A minibinder against a putative DNA polymerase domain protein

The binder covers a mostly hydrophobic surface of its target, a putative DNA polymerase domain protein. The patch is formed by helices and an adjoining loop, with polar and charged groups scattered among its nonpolar side chains. All structures and binding outcomes described here are computed, and none is measured.

Target sequence: MLFLPYDFETTGLTVHPKAPLGMQPRPIEFAGLLTDGKEILETFEFIINPEIVIEEIITKITGLTNEDLECNPPFINFVPQLKEIFKKTDATIAHNHAFDKNILDYALQREGLTLGDVNFPEINICTVEQTLPIFGRRVKLQELYELYFGKYEQKHRALDDVILLHKVCQQIGVYDIWSK

Starting minibinder, 76 residues: MTREELAEAFNREHGGSMSGEAREIVRSLQRYHVSGEGTSNEAINQAVFDDLRALHRVDPELFPKYVRFALAVAAA

Co-folded model of the target and the binder:
């Protein structure tokens, strides 16, 4: 079984689902890694031009400037690559998976596409939902990582978060439970 | 495996090597994770988180094994 821990950096947080599509945040960075739970087989990292000007706070959080983003292709240019990534994937994993799924879905909708058009897997694993009944409360990814690996200074880059997520999944047994 | 069968296996594998303090924490945690006692009570939920931190402090080698057990129980 092949898993894809993944993460989006965005122009902001999602707003009410009934809000106009133009008010929803846009992806600016995608990262993922393909794994059987033991080995990292591939890694993926895209910088995405959101085709809007981002707020200075987003630059402070992510380190990505408007100039950085403008030099990269828009979301539609990555759709063929996303189709190939998801085609290889049996299950996606994200910390608060609904957020990342919504970001992807809104970006696809802006292009007249659906999650089905990019082979988005049917199995979606949310590490917030997996850990909530264990810890009795929602636990941030950094908190969960630090319980196993000690203090970590979060960099708010998508690939760094994906590596943390992968290591956490190995420790808490997510891959073992979902594997045949 | 049922939740009870998972708990019996965990206790059989680790029970002989636990300190008295770790054993009491695990017993308390299993009432929440296996039996579902107080799962909708915020005060009990906070106590569960505090017990997990205490288990990590008292028996750092057992802690990751307990979290894997609790994940397996939640999935059962």
């Amino acid at each position: 079984m092949l898993f894809l821990p993944y993460d989006f950096e965005t122009t902001g947080l999602t707003v009410h689902p009934k809000a106009p599509l133009g008010m929803q945040p846009r992806p600016i960075e995608f990262a993922g890694l393909l794994t059987d739970g033991k080995e990292i087989l591939e890694t993926f990292e895209f910088i995405i031009n959101p085709e809007i000007v981002i707020e200075e706070i987003i630059t402070k959080i992510t380190g990505l400037t408007n100039e950085d983003l403008e030099c990269n292709p828009p979301f539609i240019n990555f759709v063929p690559q996303l189709k190939e990534i998801f085609k290889k994937t049996d299950a996606t994993i994200a910390h608060n998976h609904a957020f990342d799924k919504n970001i992807l879905d809104y970006a696809l909708q802006r292009e007249g596409l659906t999650l089905g058009d990019v082979n988005f897997p049917e199995i979606n694993i949310c590490t917030v939902e997996q850990t909530l009944p264990i810890f009795g409360r929602r636990v941030k990814l950094q908190e969960l990582y630090e319980l196993y690996f000690g203090k970590y200074e979060q960099k708010h880059r998508a690939l760094d978060d994906v590596i943390l997520l992968h290591k956490v999944c190995q420790q808490i047994g997510v891959y073992d439970i979902w594997s045949k | 495996m049922t939740r009870e069968e998972l708990a019996e296996a965990f206790n059989r594998e680790h029970g002989g090597s636990m300190s008295g303090e770790a054993r009491e924490i695990v017993r308390s945690l299993q009432r929440y994770h296996v039996s579902g006692e107080g799962t909708s009570n915020e005060a009990i939920n906070q106590a569960v988180f505090d017990d997990l931190r205490a288990l990590h402090r008292v028996d750092p080698e057992l802690f990751p094994k307990y979290v894997r057990f609790a994940l397996a129980v939640a999935a059962a």

In the starting model, binder helices 3 and 4 lie across target residues including I134, F135, Y148, I172 and I177, and helix 2 also reaches the site. Each mutant is compared with the template, meaning the best design so far.

1. What does F49W do in binder helix 3, where the phenylalanine rests against target F135 and R137? The change is predicted to be beneficial, and this mutant becomes the template. Tryptophan keeps both contacts and also reaches target V139, although binder L71 loses touch with target Q130 and I172. The larger ring probably helps by covering more of the target's loop.

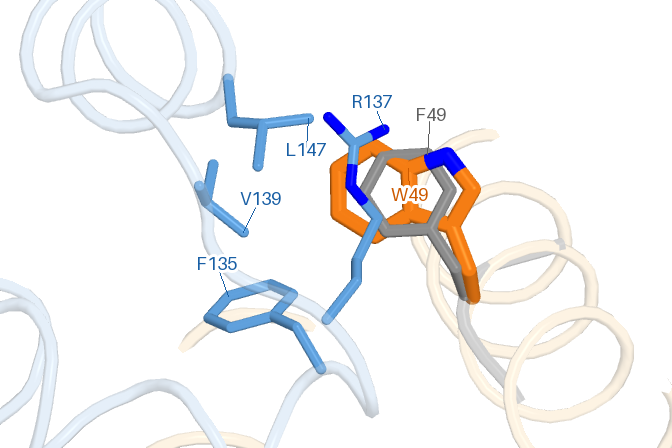
F49W beside target F135, R137, V139 and L147, with the old side chain in gray, the new one in orange and target residues in blue. Dashes in these pictures mark polar contacts in a single prediction; the text follows the consensus of the predictions, so the two can differ.

2. How does R68W fare in binder helix 4, where the arginine hydrogen-bonds to the backbone of target Q170 and Q171 and lies against I172 and G173? It underperforms badly in silico, so R68 stays. The mutant has no reliably modelled position on the target, leaving no new contacts to inspect. A rigid indole presumably cannot reproduce the hydrogen bonds made by the tip of a long, flexible arginine.

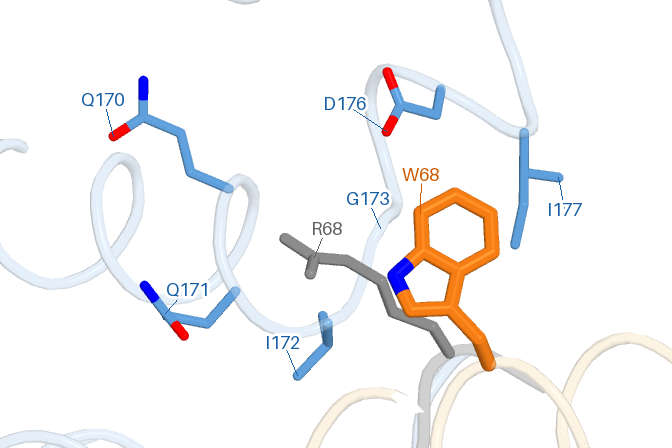
R68W with target Q170, Q171, I172, G173 and D176.

3. What follows from W49Y, which puts tyrosine in place of the binder tryptophan touching target F135, R137 and V139? The prediction is deleterious, and the template keeps W49. Tyrosine holds on to F135 and R137 but misses V139, while binder L71 regains target Q130. Both single-ring residues thus rank below tryptophan, which suggests that its extra reach is worth more than that L71 contact.

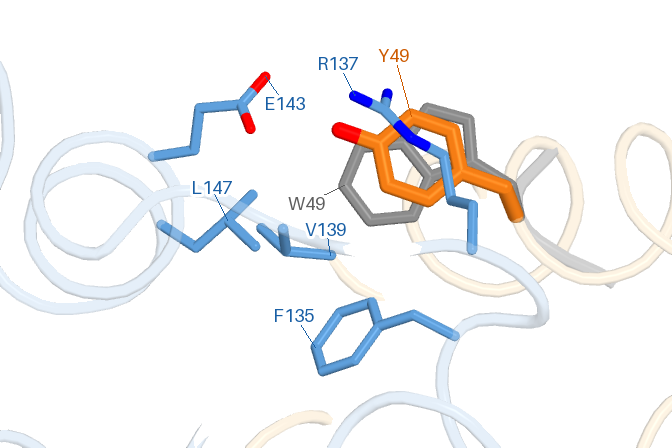
W49Y with target F135, R137, V139, E143 and L147.

4. What is the effect of H56F, at a histidine in binder helix 3 that hydrogen-bonds to the backbone of target L147? It is predicted to be strongly deleterious and is set aside. No trustworthy arrangement of the complex emerges. Phenylalanine offers a flat ring but lacks histidine's nitrogens, so the missing hydrogen bond is a likely cause, perhaps together with the added bulk.

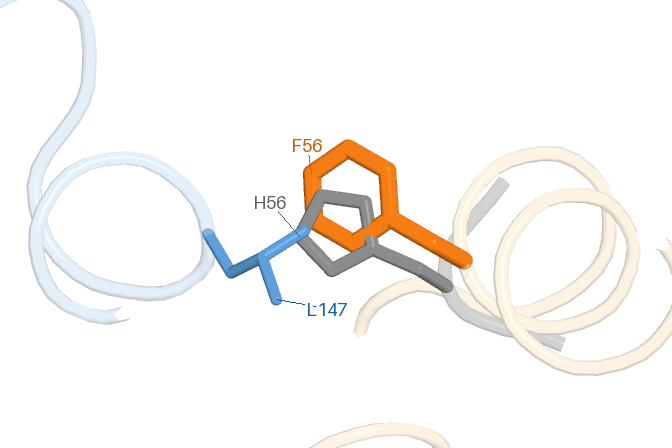
H56F next to target L147.

5. What about R68T, at the binder arginine that bonds to the backbone of target Q170 and Q171 and leans on I172 and G173? This mutant underperforms the template by a wide margin in silico and is dropped. Its placement on the target is uncertain. Threonine can form hydrogen bonds, but it is probably too short to reach the same partners, and its branched side chain is a poor fit for a helix.

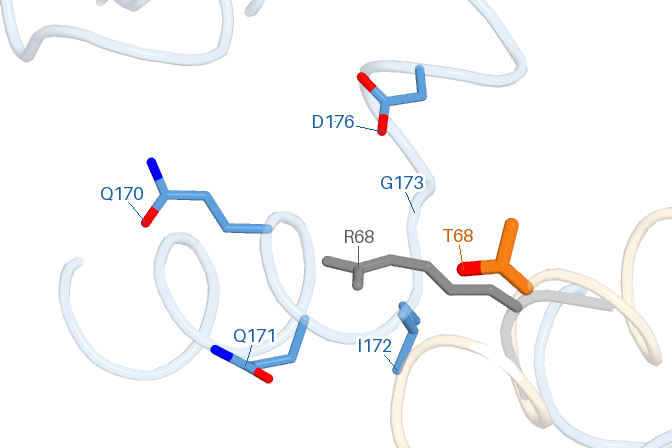
R68T with target Q170, Q171, I172, G173 and D176.

6. How does the design respond to N45R in binder helix 3, where the asparagine sits against target G136? A large benefit is predicted, and R45 joins W49 in the template. Arginine touches the same glycine and gains no other partner, so the contacts do not explain the result. Its length, its positive charge or its greater tendency to form a helix could each contribute.

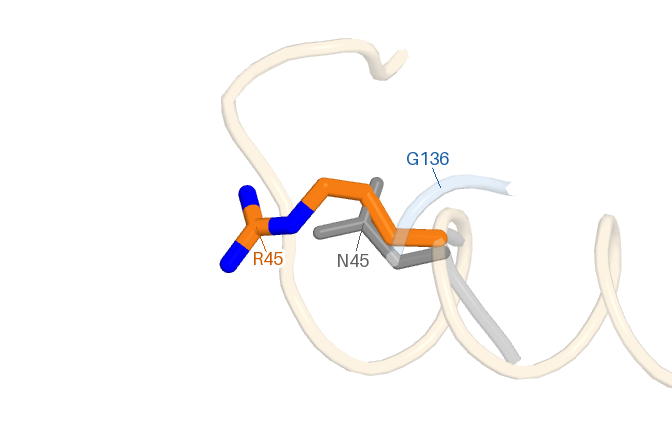
N45R next to target G136.

7. What happens with L52M, at a leucine in binder helix 3 that nestles against target I134 and F135? The change is predicted to be neutral, and L52 remains. Methionine touches only F135. Elsewhere, binder W49 gains a backbone-to-backbone hydrogen bond with target F135 but loses a contact with L147, and binder F63 meets F135 as V67 leaves it. These gains and losses appear to cancel.

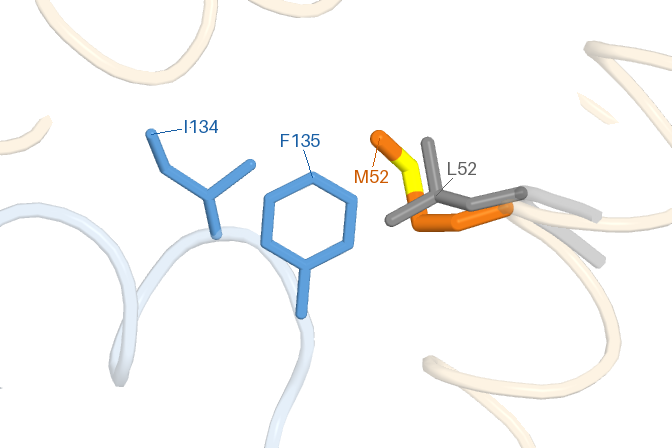
L52M with target I134 and F135.

8. What comes of A75M, near the end of binder helix 4, where the alanine touches target I177? The mutant outperforms the template in silico and takes its place. Methionine keeps I177 and extends to target W178. Binder W49 also gains a backbone hydrogen bond to target F135, while binder R68 slips off I172. The longer nonpolar side chain plausibly covers hydrophobic surface that alanine cannot reach.

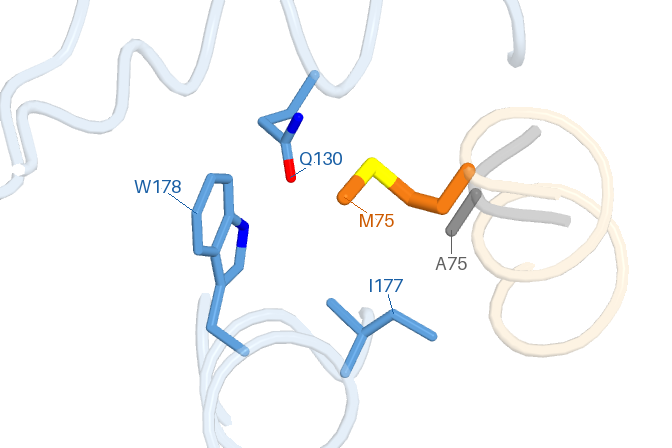
A75M with target Q130, I177 and W178.

9. How does G38A turn out, at a binder loop glycine with no consistent target contact? It comes out neutral in the prediction and is not carried forward. Alanine only grazes target P133 and G136. Binder T39 picks up target L132 and G136, and binder P64 meets Y148, but the backbone bond between binder W49 and target F135 disappears. Additional contacts evidently need not make a better design.

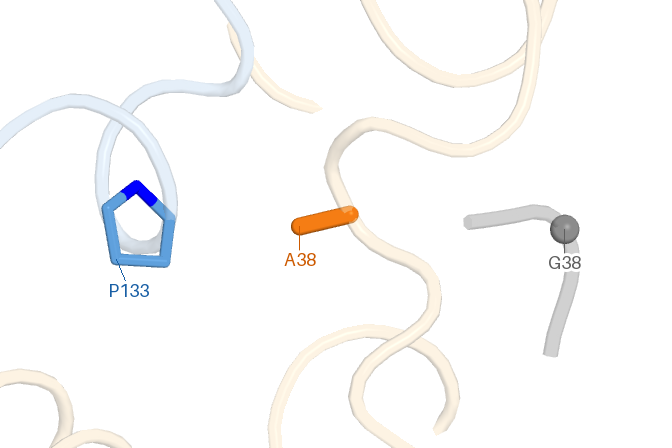
G38A near target P133, with the old binder laid onto the new pose.

10. What does H33D do in binder helix 2, where the histidine hydrogen-bonds to the backbone of target P133 and I134 and rests on I134? The predicted effect is severely deleterious, so H33 is retained. The binder cannot be placed on the target with any confidence. Aspartate is shorter and negatively charged, and it would be unable to donate a hydrogen bond to a backbone carbonyl, which may account for the loss.

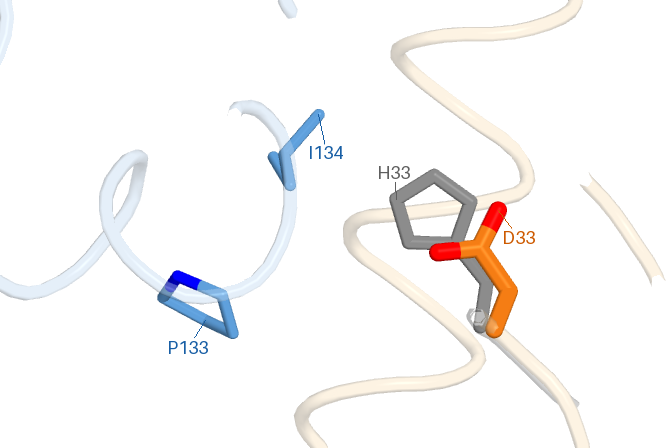
H33D with target P133 and I134.

11. And H33M, which puts methionine in place of the same binder histidine, with its bonds to the backbone of target P133 and I134? In silico it also underperforms heavily, and the template is unchanged. Methionine finds no lasting contact with the target, and binder W49 loses its backbone bond to target F135. With both an acidic and a nonpolar replacement faring poorly, the position seems to depend on histidine's combination of ring shape and hydrogen bonding.

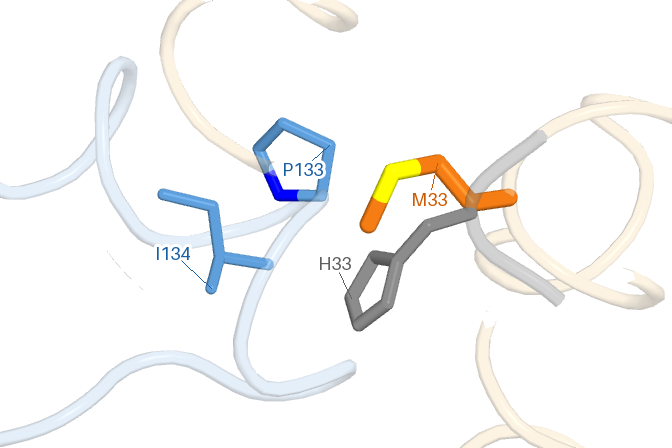
H33M with target P133 and I134.

12. What is the result of R53M in binder helix 3, where the arginine just brushes target L147? It is predicted to be beneficial and enters the template. Methionine settles against target F135 and L147. Around it, binder F63, P64 and R68 gain contacts with target F135, Y148 and I172, respectively. Binder V48 parts from target F135, binder A74 parts from P133, and the W49 backbone bond is lost. A nonpolar side chain probably suits this greasy spot better than a charged one, though the wider rearrangement may also matter.

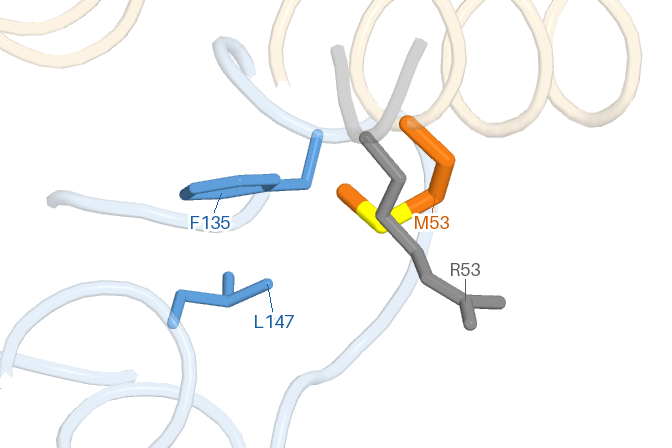
R53M with target F135 and L147.

13. How does R45K compare, with lysine replacing the binder arginine that lies against target G136? The computed effect is neutral, and R45 stays. Lysine makes the same contact. Since it does about as well as arginine, the advantage over asparagine likely comes from something the two share, such as length, positive charge or a liking for helices.

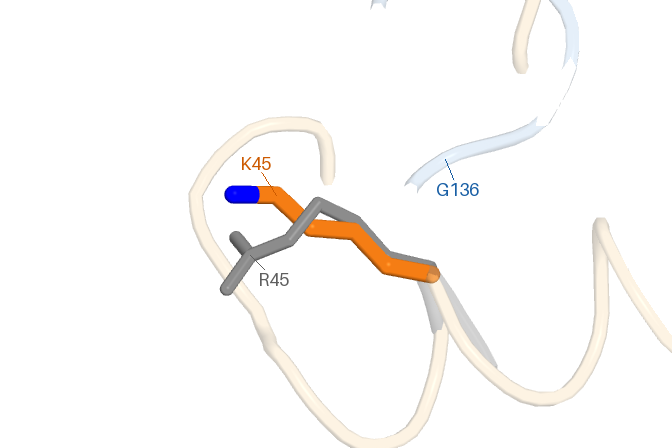
R45K next to target G136.

14. What does P64M bring to binder helix 4, where the proline touches target Y148? It is predicted to be neutral, so the template keeps P64. Methionine also rests on Y148, and binder H33 picks up a hydrogen bond to the backbone of target P133. Either nonpolar residue seems able to supply what this position needs, despite their different shapes.

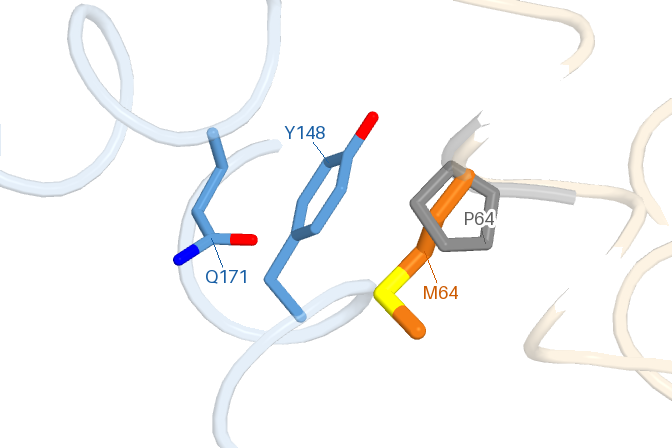
P64M with target Y148 and Q171.

15. What happens with R68D, at the binder arginine that now bonds to the backbone of target Q170 and Q171, touches I172 and forms a salt bridge with D176? The change is predicted to be highly deleterious and is not kept. Aspartate makes only glancing contact with target Q171, I172 and G173, while binder V67 loses target F135 and binder L71 loses G173. Repulsion from D176 may add to the damage, but uncharged tryptophan and threonine also do very poorly here. The common cause is probably the loss of arginine's far-reaching hydrogen bonds.

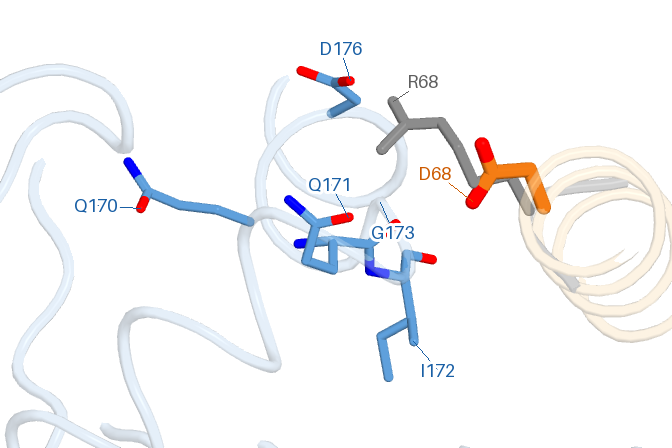
R68D with target Q170, Q171, I172, G173 and D176.

The best design of the series carries N45R, F49W, R53M and A75M. It far outperforms the starting design in silico, and its interface is modelled with confidence.

Final sequence: MTREELAEAFNREHGGSMSGEAREIVRSLQRYHVSGEGTSNEAIRQAVWDDLMALHRVDPELFPKYVRFALAVAMA

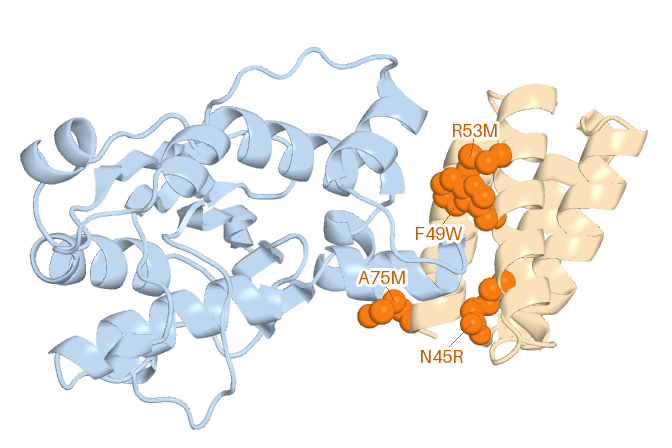
The whole final complex, with the target in pale blue, the binder in pale orange and the side chains that differ from the start as orange spheres.

What, then, does this target want from a binder? The predictions favor a broad nonpolar face. They prefer a large aromatic at binder position 49, where tryptophan spans target F135, R137 and V139, and long hydrophobic side chains at 53 and 75, where one methionine covers target F135 and L147 and the other covers I177 and W178. Binder L52, F63, P64, V67, A70 and L71 complete this face. Of these, only 52 and 64 are varied, and both accept methionine without predicted gain. At binder position 45, beside target G136, arginine or lysine is favored over asparagine.

The predictions also favor keeping the polar side chains that hydrogen-bond to the target's backbone: binder H33 at target I134, binder H56 at L147, and binder R68 at Q170 and Q171, with its salt bridge to target D176. Every replacement tried at these positions carries a large predicted cost. The computed results argue above all against exchanging them for hydrophobic, short or acidic residues, and less strongly against a smaller ring at 49, arginine at 53 or alanine at 75.